# Shaping a minibinder against a Coriobacteriales toxin

The target, a Coriobacteriales toxin or one domain of it: MVKVHDRVTKRHPELSVAGIRRAWDNRVAMALRETSEQDFYIAIGFDDRGRELEMVSVVEDDGTILIFHAMTPPSKKTLFELGIRGGSR

The starting binder, 75 residues long: SIEDEIKEYAEEVKKVEDPKDIKKLIKKVEKVIDRLEAMQKAAKGSSAARPRRIKANIIYSDYLISLLDKKLKDN

Co-folded model of the target and the binder:
Amino acid sequence: MVKVHDRVTKRHPELSVAGIRRAWDNRVAMALRETSEQDFYIAIGFDDRGRELEMVSVVEDDGTILIFHAMTPPSKKTLFELGIRGGSR
Amino acid sequence: SIEDEIKEYAEEVKKVEDPKDIKKLIKKVEKVIDRLEAMQKAAKGSSAARPRRIKANIIYSDYLISLLDKKLKDN
């Protein structure tokens, strides 16, 4: 199951839960970021308004995918790491 | 440093059980996020590694908040 943390839309009121879910379900790129404490999934997708979103998620113990961070536009580092450069193929 | 504060809070997240202490820690992490966002705005236009590190710290701090919120719900 995919969930969006309530704080994401509180901090980014221009984003909606539905738009973030759409961007996640239709990801154009994704990568695993391994850290010493927690693995995160970083993904790029487009919301219902055509905005390019960067999303970060974690897989919870029950298999739930929790999106706990989202921003627009994506950072240059994320676009580089995922092989995307703002609309580049 | 703010990165040292975040590391200390991450250790506190592992230990905290009392709902009142959880709520206090959430507020502390929220203040760190506010400071990081201010630093991020001030670094706008920089192409150096500093904006990347600020962003990573914001992401990790958001994760800590998600863990604390889960602890509150589980209590």

On the target, strands present Phe40, Val56, Val58, Leu66, Phe68 and His69, a largely hydrophobic patch. Around it lie helical Arg7, Arg11 and Lys77 and loop residues including His5, Glu37 and Gln38. The binder meets this site mainly with its third helix.

All structures and binding effects here are computed, not measured, and may be mistaken. Every swap is made in the binder, and each candidate is compared with the parent sequence, the best design up to that point.

## The third helix across the strands

Binder Ile58 grazes target His69, and binder Ser66 only brushes target His5, Leu66 and Phe68. Do I58D and S66V together make the binder bind better?

Result: Yes, predicted binding goes up, and both swaps are carried forward. Asp58 forms a salt bridge with target Arg11 and rests on His69, while Val66 packs against target His5 and Phe68. Binder Glu37 and Asp62 also settle against Arg11. Charge pairing and hydrophobic contact may both contribute.

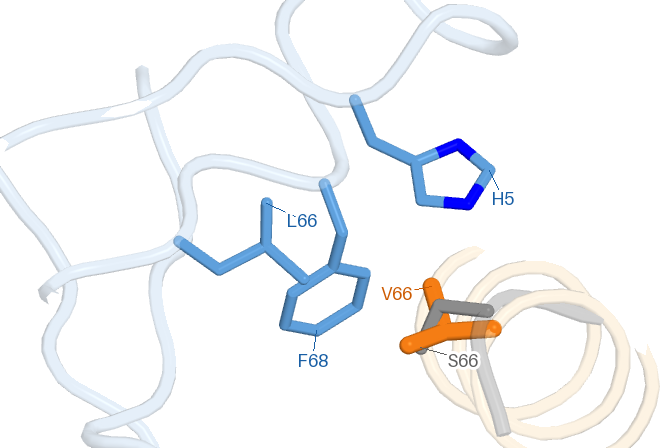
S66V beside target His5, Leu66 and Phe68, with the old side chain gray, the new one orange and target residues blue. Each close-up shows one of several predicted models, with close polar atoms joined by dashes; some don't hold up in repeat predictions, and the text doesn't count them.

Binder Pro51 has no lasting target contact, while Ile59 lies on target Phe40, Val56, Phe68 and His69. What is the binding outcome of P51R with I59M?

Result: A predicted improvement, so both join the parent sequence. Arg51 finds no partner, Met59 keeps isoleucine's contacts, and binder Lys70 pairs with target Asp61. Flexible methionine may fit the patch better, but the contacts do not show which swap matters.

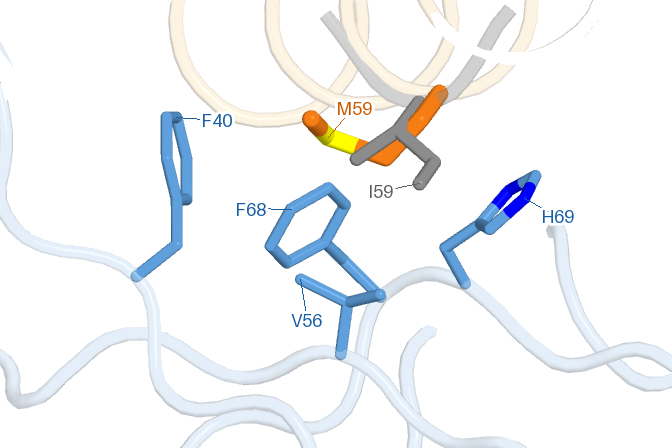
I59M among target Phe40, Val56, Phe68 and His69.

## Beside target Lys77 and Arg11

Binder Arg52 rests against target Lys77 despite their like charges. Binder Asp62 forms a salt bridge with target Arg11, hydrogen-bonds to His69 and packs on Arg11 and Phe68. Would R52S with D62N help or hurt?

Result: Hurt, and badly, in the prediction. Ser52 hardly reaches Lys77. Asn62 stays on Phe68 but hydrogen-bonds to target Arg7 instead, and binder Asp58 loses its bridge too. Leaving Arg11 without these acids is a plausible cost.

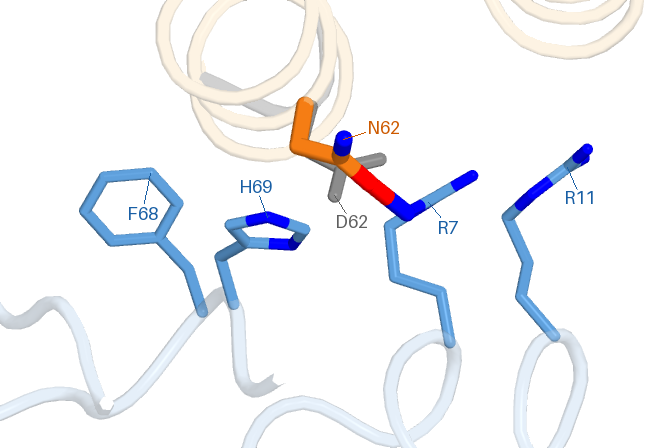
D62N with target Arg7, Arg11, Phe68 and His69.

Does R52Y alone, replacing that same arginine against target Lys77, weaken the interaction?

Result: Yes, the predicted interaction weakens greatly. No reliable bound arrangement emerges, so the cause is uncertain, but removing a like charge is evidently no guarantee of a gain.

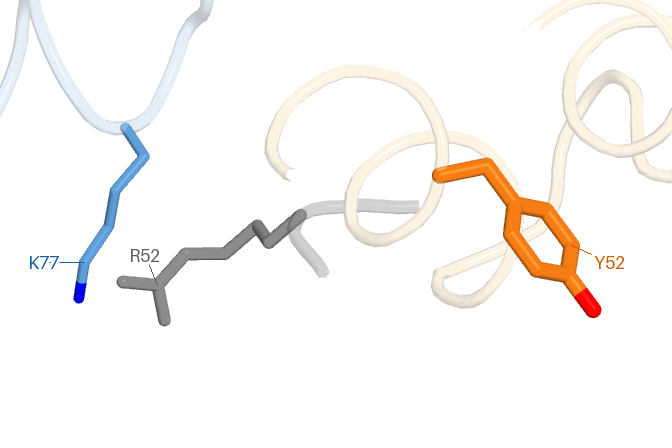
R52Y laid onto the parent's pose, near target Lys77.

Binder Ile65 leans on target Arg7, as Arg52 does on target Lys77. Is the R52L and I65L candidate predicted to be the better binder?

Result: No, it is predicted comparable, and the parent sequence stays. Leu52 moves to target Thr78 and Leu65 remains on Arg7. Binder Asp69 gains a bridge to Arg7 while Lys70 loses its own. Arginine therefore seems dispensable at 52, at least in this pairing.

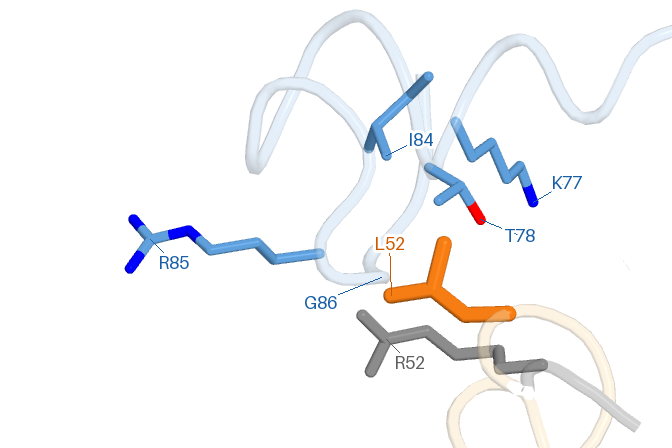
R52L with target Lys77, Thr78, Ile84, Arg85 and Gly86.

R52W and D62F put aromatic rings where the binder touches target Lys77 and pairs with target Arg11. How would you characterise their impact on the bound state?

Result: The modelled bound state is strongly destabilised. Trp52 lies on target Arg33 and Glu81. Phe62 packs against target Arg11, Phe68 and His69, but its ring supplies neither the salt bridge nor the hydrogen bond, and binder Asp58 lets go of Arg11. The packing probably cannot repay those losses.

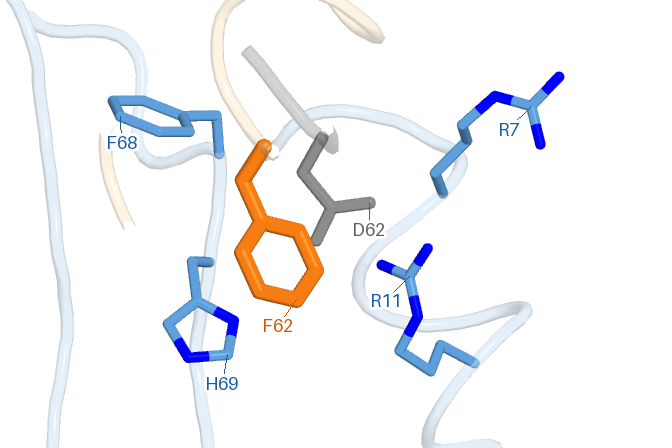
D62F with target Arg7, Arg11, Phe68 and His69.

Binder Asp58 pairs with target Arg11, and Ile65 touches target Arg7. Do D58V and I65T improve binding?

Result: No, predicted binding is far worse. Val58 merely skims target His69, and binder Asp62 stops packing on Arg11. Thr65 keeps its Arg7 contact and binder Asp69 gains a bridge there, so the missing acid at 58 is the likelier culprit.

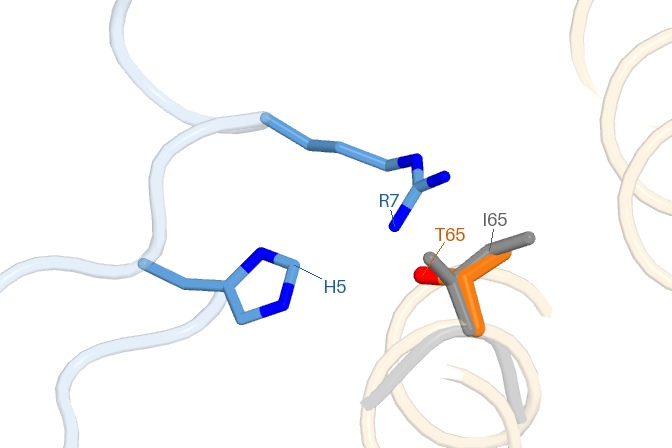
I65T near target His5 and Arg7.

## The hydrophobic patch and its rim

Binder Met59 covers target Phe40, Val56, Phe68 and His69, while Tyr60 hydrogen-bonds to target Glu37. What is the outcome of M59L with Y60K?

Result: No meaningful predicted shift, and neither swap is kept. Leu59 reaches the same residues, suggesting that the patch accepts various aliphatic side chains. Lys60 finds no steady partner, though its charge complements that glutamate.

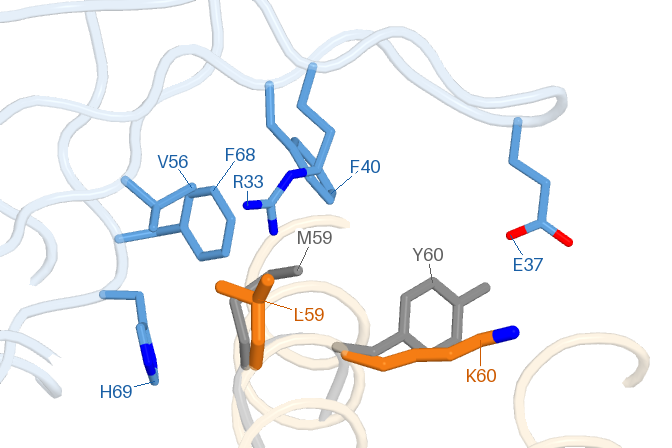
M59L and Y60K with target Arg33, Glu37, Phe40, Val56, Phe68 and His69.

Binder Ile33, on the second helix, packs against target Arg11. Binder Tyr63 spans target Gln38, Phe40, Val58 and Phe68, and hydrogen-bonds to Gln38. Would I33D with Y63T help or hurt?

Result: They are predicted to hurt severely, and the binder cannot be placed with confidence. Threonine is presumably too small to cover the ring's footprint, though Asp33 may share the blame.

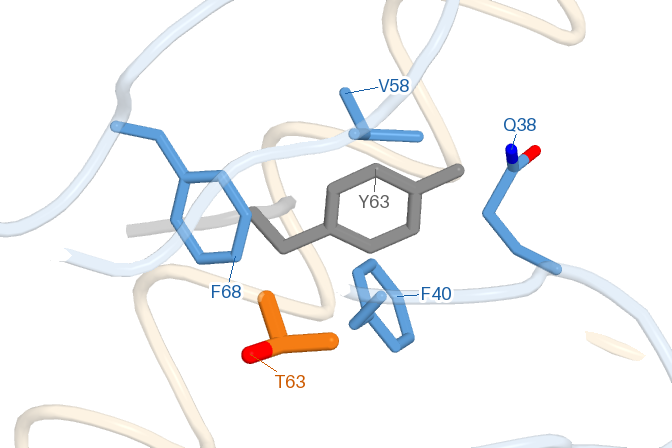
Y63T with target Gln38, Phe40, Val58 and Phe68.

Does D62L alone, replacing the acid that holds target Arg11 and His69, weaken the interaction?

Result: Yes, the computed interaction is much weaker. Leu62 packs on target Arg11, Phe68 and His69 but makes no polar bonds. Binder Ile33 and Asp58 lose their hold on Arg11, and Arg52 no longer packs on target Lys77. This single swap suggests that Asp62 organises its neighbours, consistent with the asparagine and phenylalanine candidates.

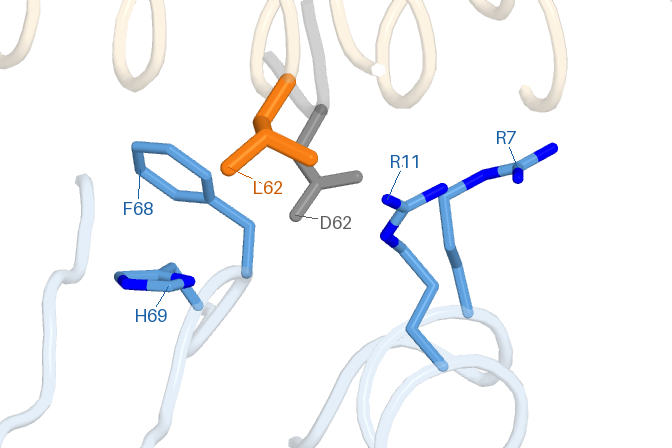
D62L with target Arg7, Arg11, Phe68 and His69.

Binder Asp58 bridges to target Arg11, and Val66 nestles against target His5, Leu66 and Phe68. Is the D58M and V66I candidate the better binder?

Result: No, it is predicted far worse. Met58 has no stable contact, and Ile66 keeps His5 and Phe68 but not Leu66. Binder Asp62 switches from Arg11 to target Arg7, while binder Glu30 and Asp34 pair with Arg11. These substitute bridges apparently fail to compensate, though the larger Ile66 may also cost something.

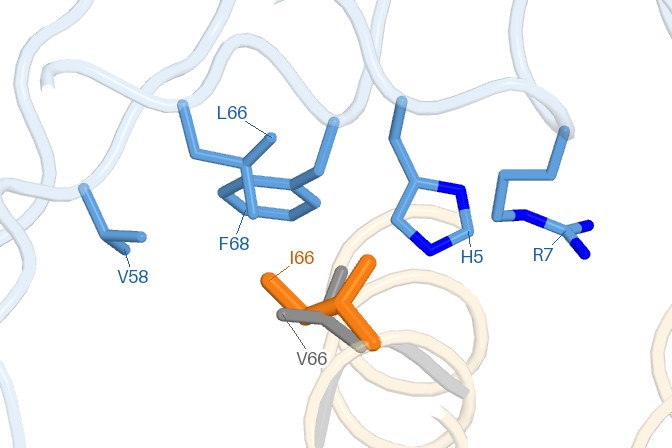
V66I with target His5, Arg7, Val58, Leu66 and Phe68.

## The two ends of the contact surface

Binder Arg52 touches target Lys77, while Lys55 packs on target Met71 and hydrogen-bonds to Ser75. What do R52Y and K55Y together do to the bound state?

Result: It is heavily destabilised in the model. The binder shifts, neither tyrosine holds a contact, and binder Asp62 and Val66 lose some packing. Since R52Y does badly alone, it could account for much of this.

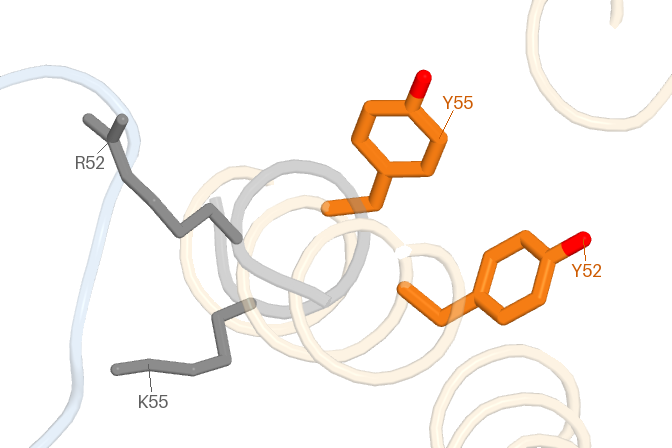
K55Y and R52Y, with the old binder laid onto the new pose and no target residue close enough to draw.

Binder Met59 sits on target Phe40, Val56, Phe68 and His69, and Val66 on target His5, Leu66 and Phe68. Do M59Y and V66S make binding better?

Result: No, predicted binding falls sharply, with no trustworthy pose. Tyrosine may crowd a space that accommodates isoleucine, methionine and leucine, while serine probably gives up valine's packing. The two effects cannot be separated.

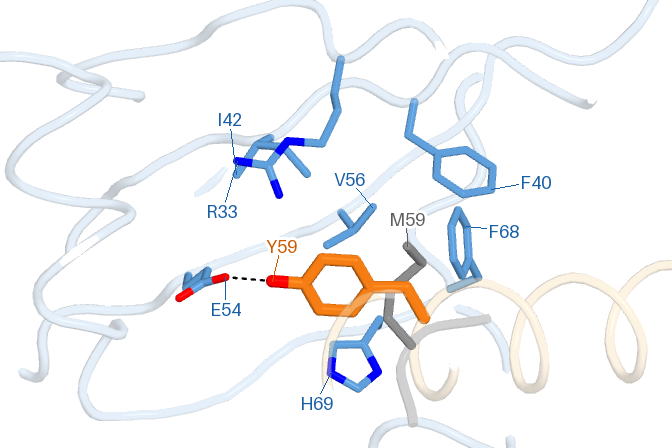
M59Y with target Arg33, Phe40, Ile42, Glu54, Val56, Phe68 and His69.

What is the outcome of K55Y alone, replacing the lysine that meets target Met71 and Ser75?

Result: A reduction in predicted binding. Tyr55 keeps Met71 but loses the hydrogen bond to Ser75, perhaps because a rigid ring cannot follow lysine's flexible path.

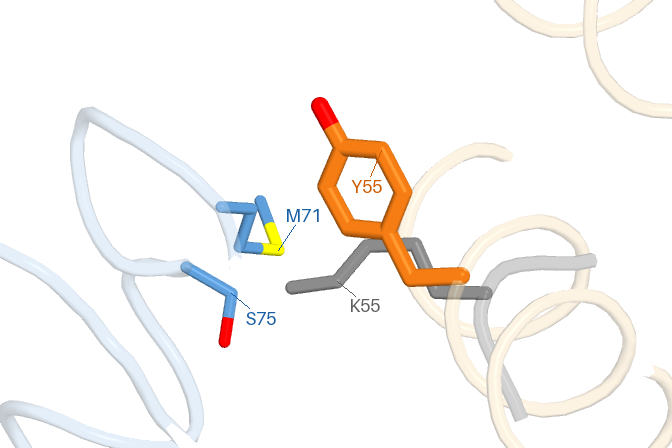
K55Y beside target Met71 and Ser75.

## The polar border

The binder's Glu37 pairs with target Arg11, and its Tyr60 hydrogen-bonds to the target's own Glu37. Would E37A with Y60A help or hurt?

Result: Hurt, according to the prediction. Neither alanine keeps a contact, and binder Asp62 packs less on Arg11. Because Tyr60 is lost without penalty in the M59L and Y60K candidate, the missing glutamate seems the likelier cause.

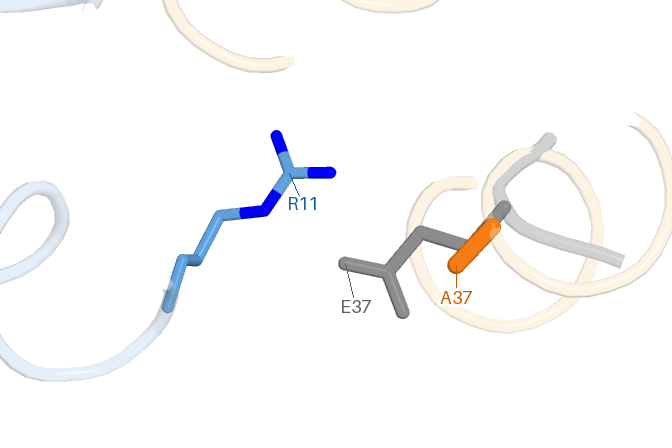
E37A near target Arg11.

Binder Ile65 lies against target Arg7. Does I65Q weaken the interaction?

Result: No, the predicted interaction tightens, and this candidate becomes the parent sequence. Gln65 still packs on Arg7, binder Asp69 bridges to that arginine, and binder Lys70 releases target Asp61. The Asp69 bridge also appears in candidates that do not improve, so it cannot be the whole explanation. A long, polar side chain may simply suit this charged edge.

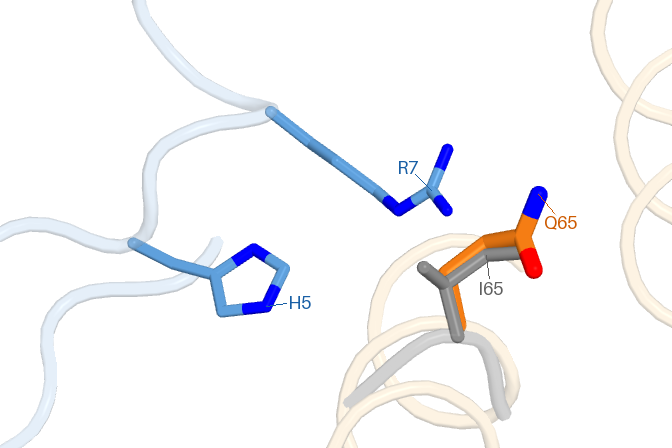
I65Q near target His5 and Arg7.

Binder Gln65 now rests on target Arg7, and Val66 on target His5, Leu66 and Phe68. Is the Q65H and V66E candidate the better binder?

Result: No, it is predicted much worse, and no dependable pose is found. Pushing a charged glutamate against leucine and phenylalanine is a likely cost, although histidine's share is unknown.

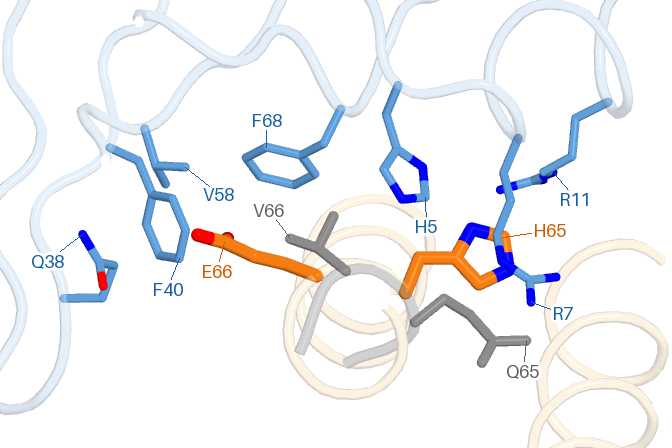
V66E and Q65H laid onto the parent's pose, with target His5, Arg7, Arg11, Gln38, Phe40, Val58 and Phe68.

## What this target wants

The best design carries P51R, I58D, I59M, I65Q and S66V. Its modelled interface is confident, and it is predicted to bind far better than the start.

Its sequence: SIEDEIKEYAEEVKKVEDPKDIKKLIKKVEKVIDRLEAMQKAAKGSSAARRRRIKANDMYSDYLQVLLDKKLKDN

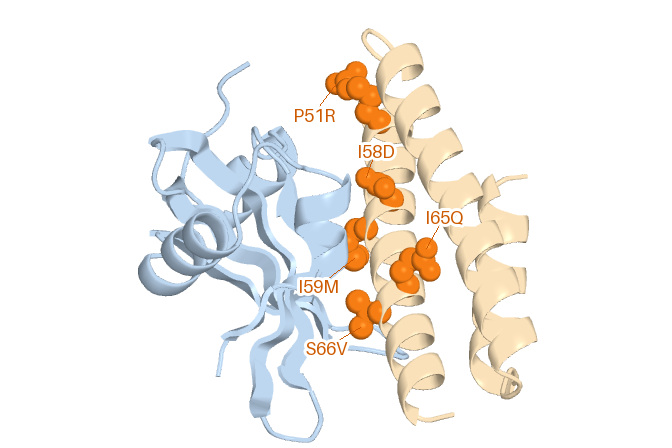
The final complex, with the target pale blue, the binder pale orange and side chains changed from the start as orange spheres.

The predictions favor a hydrophobic centre with an acidic flank. Over the target's strands, the binder does best with an aliphatic side chain such as methionine at 59, tyrosine at 63 and compact valine at 66, though the evidence comes from paired swaps. Facing target Arg11, it benefits from acids at 37, 58 and 62, with the clearest case for Asp62, which also hydrogen-bonds to target His69. Beside target Arg7, glutamine is favored at 65, accompanied by binder Glu30 and Asp69.

The predictions disfavor neutralising the acids around target Arg11, tyrosine at binder positions 52 and 55, and probably a ring at 59, a small residue at 63 or a polar one at 66. Binder position 60 and the bridge from Lys70 appear more negotiable.